# Nanobody variants against a Streptomyces DUF7848 protein

The starting design was a 118-residue nanobody, modelled with all three CDRs against a DUF7848 domain-containing protein from an unclassified Streptomyces.

Target sequence: MSRALLRYVRHRIAQHPDTDVTYEAECLHCQWKATPSTDGAAVDVECMSHTGRSNHRGFRRICTSFAMVVRDDGQAPVMPGDGEQHSRPREGPTALA

Starting nanobody: ELQLVESGGGLVQAGGSLTVSCAASGFTFRYFRMHWSRQAPGKERELVATISAGGNAEYADTVKGRFTISRDNAKNTLYLQMNSLKPEDTAMYYCARRSFIDLDYFYWGQGTQVTVSG

Co-folded model of the target and the binder:
């Protein structure tokens, strides 16, 4: 991130407003995977249950989050149905790149 | 390619029920909050319901208690169960996801028409 982009308006890192932190796990001994969840403790419970059934104790844990740098000026996110809607682009954010 | 495809619309009598669906593809559905909006003839598009990745739902006051938003993350599908339908619910119903890169932008489906007679 360029420091020149931040020098006049305070910025912060924010969780992307339309995402949640998600948790996943994969057994290191077989092909078993936990059900992805926004509840990390639930994923851990599934892993422990897998150990009870299989005696497999090793897991890869994955935490996925998405963030944006936002201006620290209190602007609210745009909601669908606020009277403005953008086209249905075939390329998604092509107009942004 | 990101796609949102609504289906299940139709003609229904006042007081009836209908479920519309949205099939999502081209992105990892389970990460994202999803939205239903609607647009009646001559009116601006309005938010109907929203559901977080974890399944927490919020509703417009005009549909609370009558509509239920849900999602099946394994099937990449968003649902809107509409009960106690009124003629005022007649609209094109759209599934939407906010742009990952620019929060001012949304991706929309083509819509599915719901028409409530009587």
């Amino acid at each position: 991130m360029s420091r020149a982009l931040l020098r006049y308006v305070r910025h912060r890192i924010a969780q992307h407003p339309d995402t949640d932190v998600t948790y996943e796990a994969e057994c290191l001994h077989c092909q078993w995977k936990a059900t992805p969840s926004t509840d990390g403790a639930a994923v851990d419970v599934e892993c422990m249950s897998h150990t009870g059934r299989s005696n497999h104790r090793g897991f890869r844990r994955i935490c996925t989050s998405f963030a944006m740098v936002v201006r620290d000026d209190g602007q609210a996110p745009v909601m669908p149905g606020d009277g403005e809607q953008h086209s249905r682009p075939r390329e998604g954010p092509t107009a942004l790149a | 390619e990101l796609q949102l495809v609504e289906s299940g619309g139709g003609l229904v009598q006042a007081g009836g029920s209908l479920t519309v669906s949205c099939a999502a593809s081209g992105f990892t559905f389970r990460y994202f909050r999803m939205h239903w909006s609607r647009q009646a003839p001559g009116k601006e598009r309005e938010l109907v319901a929203t559901i977080s990745a974890g399944g927490n739902a919020e509703y417009a006051d005009t549909v609370k208690g009558r509509f239920t938003i849900s999602r099946d993350n394994a099937k990449n599908t968003l649902y809107l169960q509409m009960n106690s339908l009124k003629p005022e619910d007649t609209a094109m119903y759209y599934c939407a996801r906010r742009s990952f890169i620019d929060l001012d932008y949304f991706y929309w489906g083509q819509g599915t028409q719901v028409t409530v007679s009587g």

Residues are numbered sequentially along each chain, not by an antibody scheme. All structures and outcomes here were computed, not measured.

CDR1 lay across the target's strand residues Thr22, Glu24, Thr64 and Phe66. The target loop from His16 to Asp20 met all three CDRs, and CDR3 also reached along the target's C-terminal stretch. Each design below carried one substitution and was compared with the working design, the highest-ranked sequence up to that point.

## 1. L103Y

Leu103, in the nanobody's CDR3, rested against the target's Pro17 and Met68. With tyrosine there, the design ranked lower, and leucine stayed. The variant could not be placed reliably on the target, so it is only a guess that the larger, rigid ring fitted this nonpolar patch poorly.

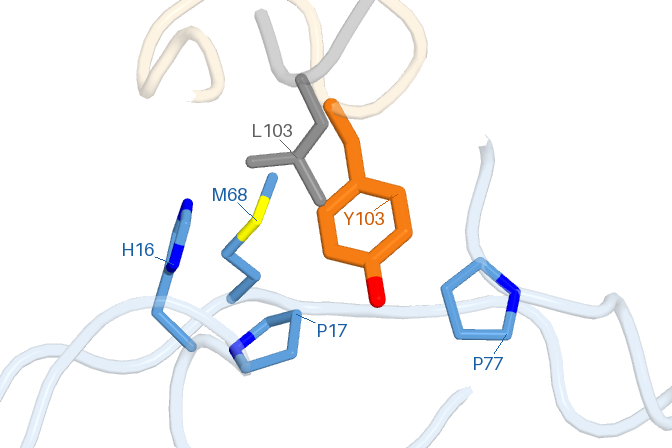
L103Y, with the old side chain in gray, the new one in orange, and target residues His16, Pro17, Met68 and Pro77 in blue. Dashes in these pictures mark polar contacts in a single prediction; the text goes by what most predictions agree on, which may be fewer bonds.

## 2. R33G

Arg33 of CDR1 lay against the target's Asp18, and their backbones shared a hydrogen bond. Glycine was predicted to weaken binding and was not kept. No dependable model of the complex emerged. Glycine can form the same backbone bond, so the cost may have come from lost side-chain packing or a floppier loop.

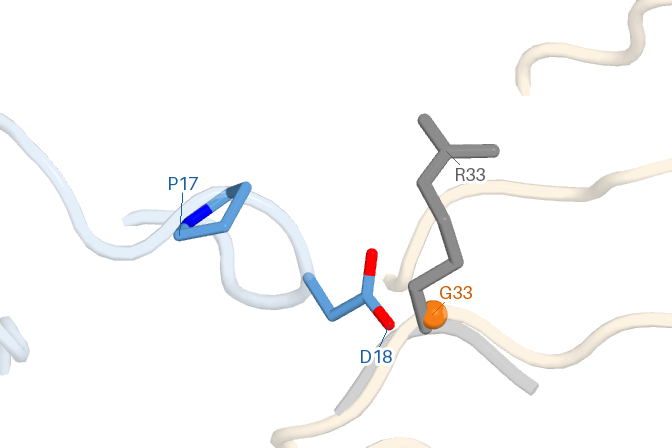
R33G beside the target's Pro17 and Asp18.

## 3. Y105K

Tyr105 of CDR3 only grazed the target's His86. Computed binding hardly moved with lysine, and the working design kept tyrosine. The nanobody sat somewhat differently, and the lysine found no consistent partner, suggesting that this side chain contributed little.

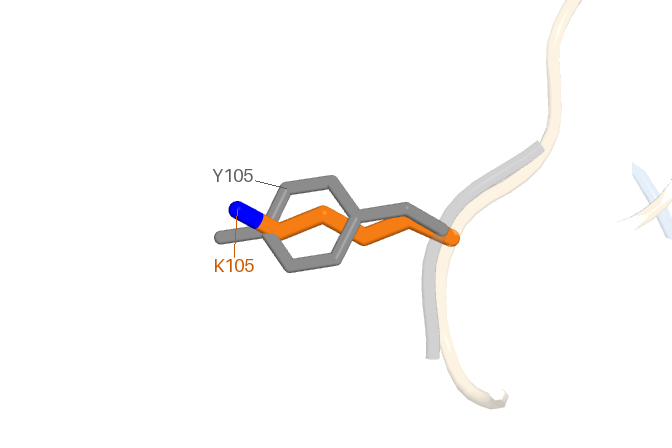
Y105K, with the old binder laid onto the new pose and no target residue near enough to draw.

## 4. G54H

Gly54 of CDR2 formed a backbone hydrogen bond to the target's Asp20. The predicted effect of histidine was negative, so glycine remained. The variant's placement was too uncertain to read contacts from. A side chain here may crowd the target or disfavor a backbone shape that glycine adopts easily.

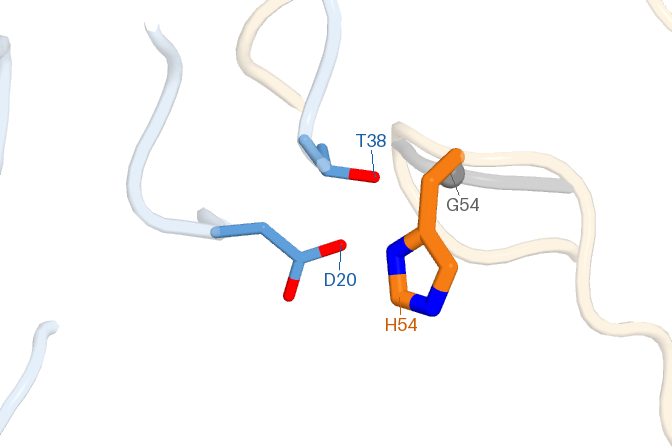
G54H laid onto the earlier design's pose, near the target's Asp20 and Thr38.

## 5. D104H

Asp104 of CDR3 made a backbone hydrogen bond to the target's His86. Histidine was predicted to be harmless but brought no gain, and it was not carried forward. It merely brushed the target's Gln75, Val78, Ser87 and Arg88. Apparently neither the negative charge nor the lost bond was essential.

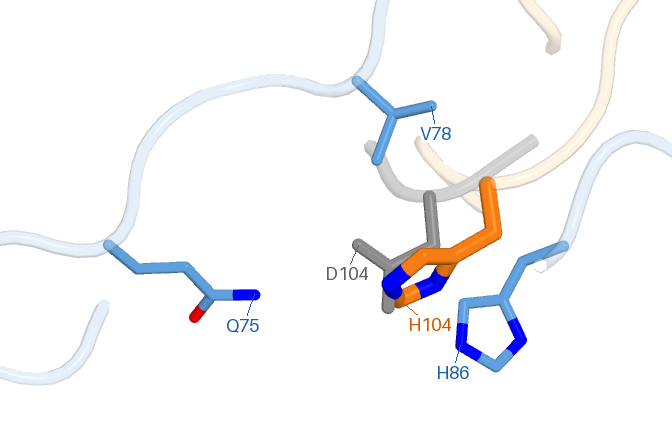
D104H with the target's Gln75, Val78 and His86.

## 6. H35Y

His35, at the end of CDR1, leaned on the target's Pro80. Computed binding went up with tyrosine, and H35Y entered the working design. Tyr35 kept the proline contact while also touching and hydrogen bonding to the target's Asp18. The longer side chain probably bridged the two sites, offering a ring to the proline and a hydroxyl to the aspartate.

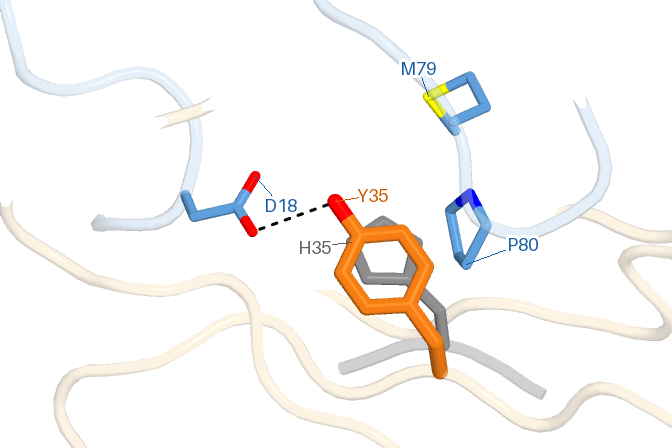
H35Y among the target's Asp18, Met79 and Pro80.

## 7. G26D

Gly26 of CDR1 made only glancing contact with the target's last residue, Ala97. The aspartate design ranked about level and was set aside. Asp26 just reached the target's Thr94, consistent with a rim position that had room for a charge but little to gain from it.

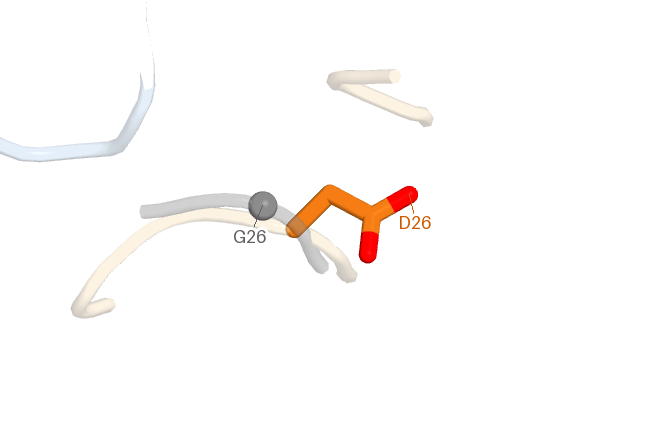
G26D, with no target residue close enough to be drawn.

## 8. F100W

Phe100 of CDR3 sat against the target's His16, Phe66 and Leu96, with a backbone hydrogen bond to His16. Tryptophan was predicted to be harmful and was not adopted. The nanobody shifted, and Trp100 still touched His16 and Phe66 but lost Leu96 and the hydrogen bond. The double ring may have been too bulky for this site.

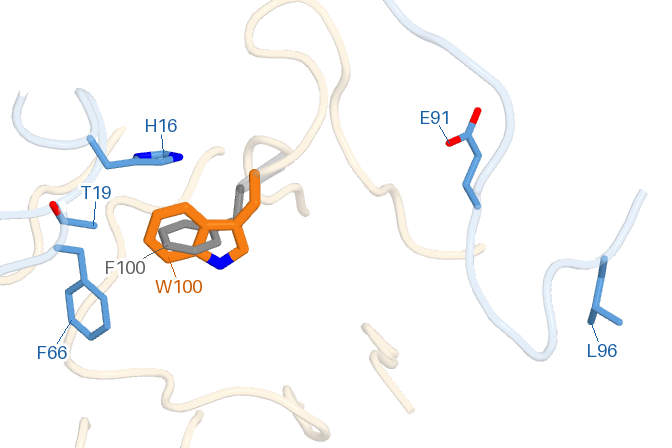
F100W with the target's His16, Thr19, Phe66, Glu91 and Leu96.

## 9. A53H

Ala53 of CDR2 was tucked against the target's Asp20 and hydrogen bonded to it through the backbone. Histidine brought computed binding down, so alanine stayed.

His53 still touched Asp20, but both it and neighboring Gly54 lost their backbone bonds to that residue. The nanobody's Phe100 also lost its bond to target His16, and its Arg30 left target Pro36. New contacts from CDR1's Tyr31 and Phe32 evidently did not compensate. The larger side chain probably disturbed the close approach of CDR2.

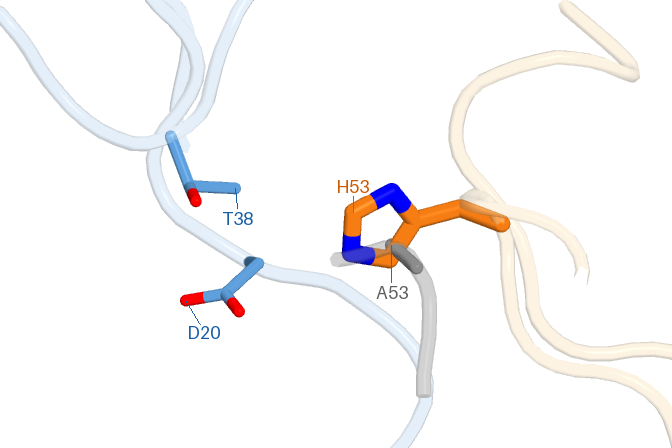
A53H next to the target's Asp20 and Thr38.

## 10. R98K

Arg98 of CDR3 lay against the target's Asp18, formed a salt bridge with it, and hydrogen bonded to the target backbone at Val78. The lysine design ranked lower, and arginine was retained.

Lys98 touched Asp18 but made neither polar interaction. The nanobody moved, its Tyr35 and Leu47 leaving target Pro80 as its Phe32 met target Thr19. Positive charge alone seemed insufficient: arginine's broad guanidinium group can engage separate partners more readily than lysine's amine.

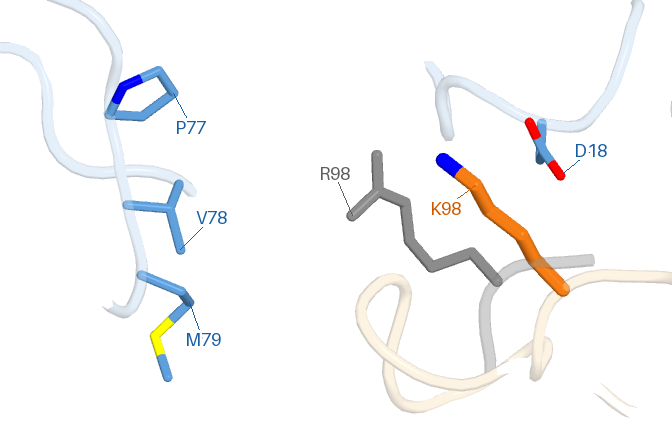
R98K with the target's Asp18, Pro77, Val78 and Met79.

## 11. G54Y

Tyrosine replaced CDR2's Gly54, whose backbone bonded to the target's Asp20. Computed binding fell sharply, and the substitution was dropped.

Tyr54 lay against the target's Asp20 and Thr38, but the backbone bond was gone. The nanobody shifted and, despite some new contacts elsewhere, its Ala53 came away from Asp20 and its Phe100 no longer bonded to target His16. As with histidine, a large ring seemed incompatible with the close fit here.

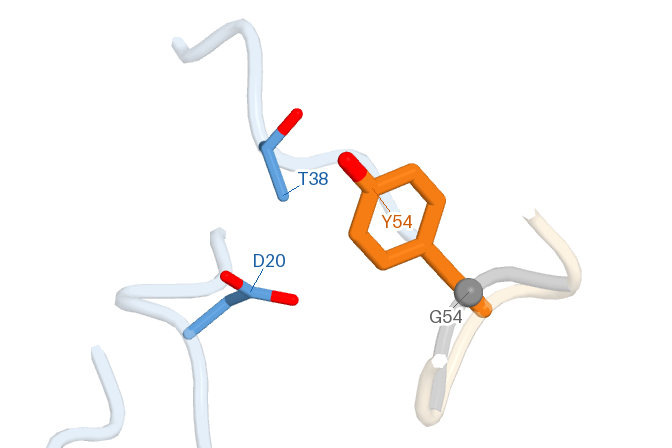
G54Y near the target's Asp20 and Thr38, with the old binder laid onto the new pose.

## 12. A53K

Lysine replaced Ala53, the CDR2 residue that touched and bonded to the target's Asp20. The predicted effect was strongly negative, and the working design was unchanged. No trustworthy placement was found, so contacts could not explain the result. Taken with A53H, it suggested that small size mattered more than a charge opposite to the aspartate's.

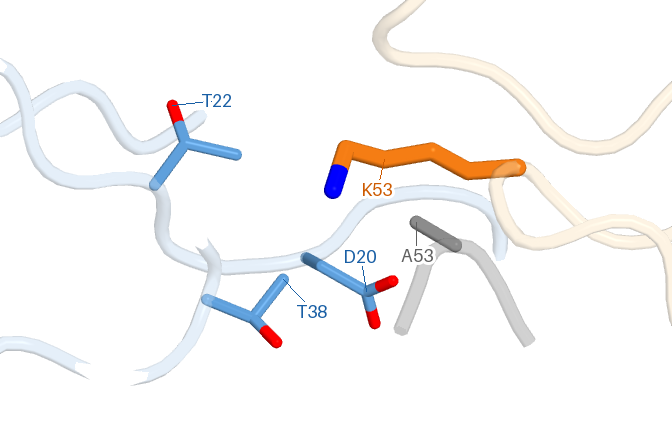
A53K with the target's Asp20, Thr22 and Thr38.

## 13. F100L

CDR3's Phe100, which contacted the target's His16, Phe66 and Leu96 and made a backbone bond to His16, was changed to leucine. This was predicted to strengthen binding, and F100L joined H35Y in the working design.

In a shifted pose, Leu100 still touched His16 and Phe66. It gave up Leu96 and the His16 bond, but met the target's Glu91 and Ala95 and made a backbone hydrogen bond to Glu91. Elsewhere, the nanobody's Thr28 bonded to the target backbone at Ala97, its Phe32 met target Thr19, and its Arg98 met His16. Given the tryptophan result, a smaller hydrophobic side chain may have let the surfaces settle together better.

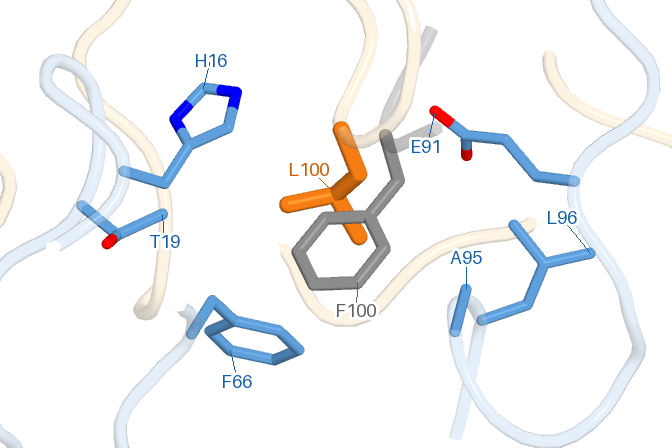
F100L among the target's His16, Thr19, Phe66, Glu91, Ala95 and Leu96.

## 14. L103Y

Tyrosine was placed at CDR3 position 103 of the updated working design, where leucine touched the target's His16, Pro17 and Met68. Computed binding went down, as in design 1, and leucine stayed.

Tyr103 kept Pro17 and Met68 but traded His16 for target Pro77. The nanobody's Arg97 and Ser99 lost their polar links to target Glu91, and its Thr28 lost the bond to target Ala97. Accommodating the ring may have displaced the target's C-terminal stretch.

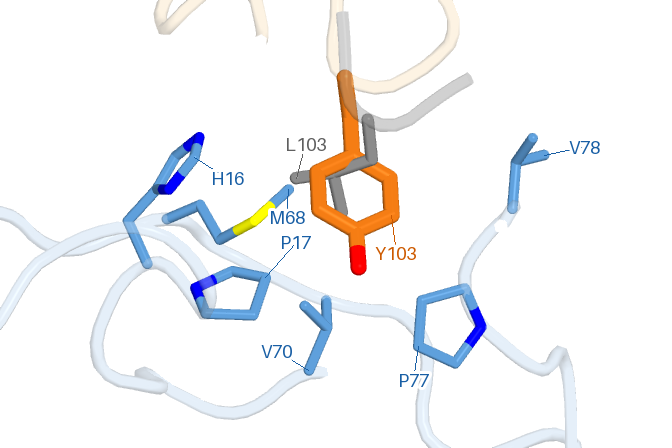
L103Y with the target's His16, Pro17, Met68, Val70, Pro77 and Val78.

## 15. R30Y

Arg30 of CDR1 formed a salt bridge with the target's Glu24 and rested on its Pro36. The tyrosine design ranked higher and became the working design.

Tyr30 hydrogen bonded to Glu24 and lay against both Glu24 and Pro36. A flat ring with a polar tip probably suited this surface better than a flexible charged chain. The gain came despite lost contacts between nanobody Ser99 and target Glu91, and between nanobody Tyr105 and target Ser87.

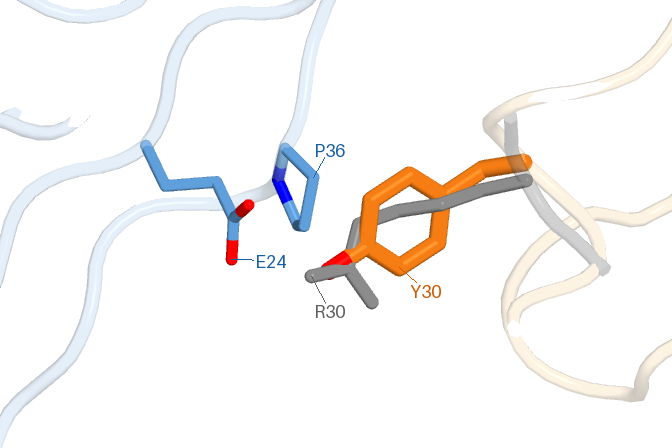
R30Y beside the target's Glu24 and Pro36.

## 16. I101T

Ile101 of CDR3 contacted the target's Pro89 and Glu91. The predicted effect of threonine was about neutral, and isoleucine was kept.

Thr101 only skimmed target Met68, and the nanobody's Arg97 and Leu100 let go of Glu91, while its Ser37 gained a hydrogen bond to the target backbone at Pro80. Either these changes offset each other or the Glu91 contacts mattered little; the models did not settle which.

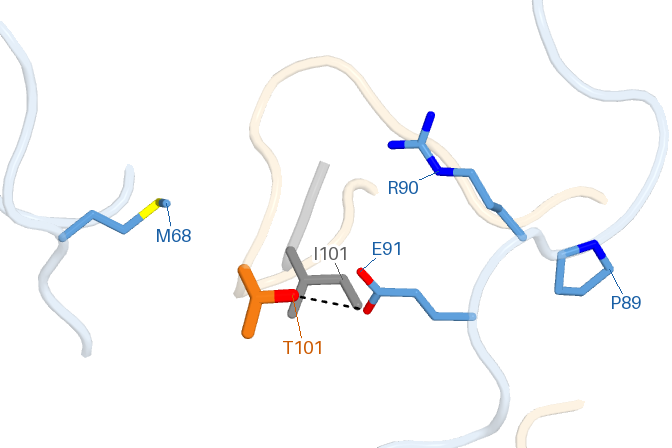
I101T with the target's Met68, Pro89, Arg90 and Glu91.

## 17. Y31F

Tyr31 of CDR1 covered the target's strand residues Thr22, Thr64 and Phe66. Phenylalanine left computed binding essentially unchanged, and tyrosine remained. Phe31 covered the same residues, which suggested that the ring did the packing and the hydroxyl was dispensable.

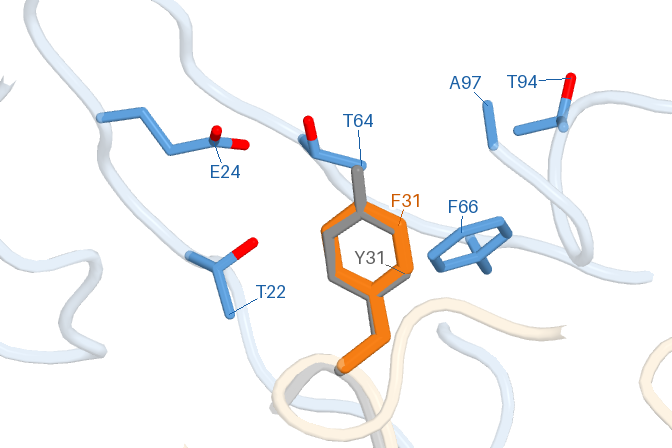
Y31F with the target's Thr22, Glu24, Thr64, Phe66, Thr94 and Ala97.

## The final design

The highest-ranked design carried R30Y, H35Y and F100L. It ranked far above the starting design, and its interface was predicted with confidence.

Final nanobody: ELQLVESGGGLVQAGGSLTVSCAASGFTFYYFRMYWSRQAPGKERELVATISAGGNAEYADTVKGRFTISRDNAKNTLYLQMNSLKPEDTAMYYCARRSLIDLDYFYWGQGTQVTVSG

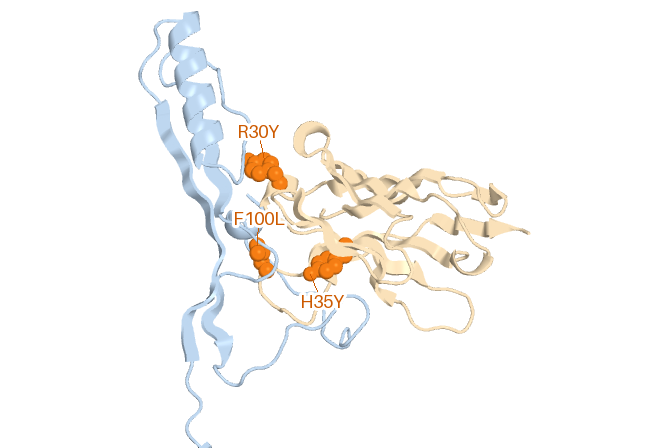
The final complex, with the target in pale blue, the nanobody in pale orange, and the side chains changed by R30Y, H35Y and F100L as orange spheres.

## What this target wants from a binder

The predictions favored a close grip on the target's acidic loop. At target Asp18, that meant arginine at nanobody position 98 for the salt bridge, Arg33 packed alongside, and tyrosine at 35 reaching both Asp18 and target Pro80. At target Asp20, they favored the small Ala53 and Gly54 in CDR2, probably to keep the backbone within hydrogen bonding distance.

Around that loop, the models preferred leucine at CDR3 positions 100 and 103, against the target's His16, Pro17, Phe66 and Met68. In CDR1, they favored tyrosine at 30, against target Glu24 and Pro36, and accepted either tyrosine or phenylalanine at 31. Nanobody positions 26, 101, 104 and 105 each tolerated the one substitution tried, without benefit.

The predictions argued against bulky side chains at nanobody positions 53 and 54, tryptophan at 100, tyrosine at 103, glycine at 33 and lysine at 98. Although the site is rich in acidic residues, they favored side chains of suitable shape and hydrogen bonding reach over positive charge alone.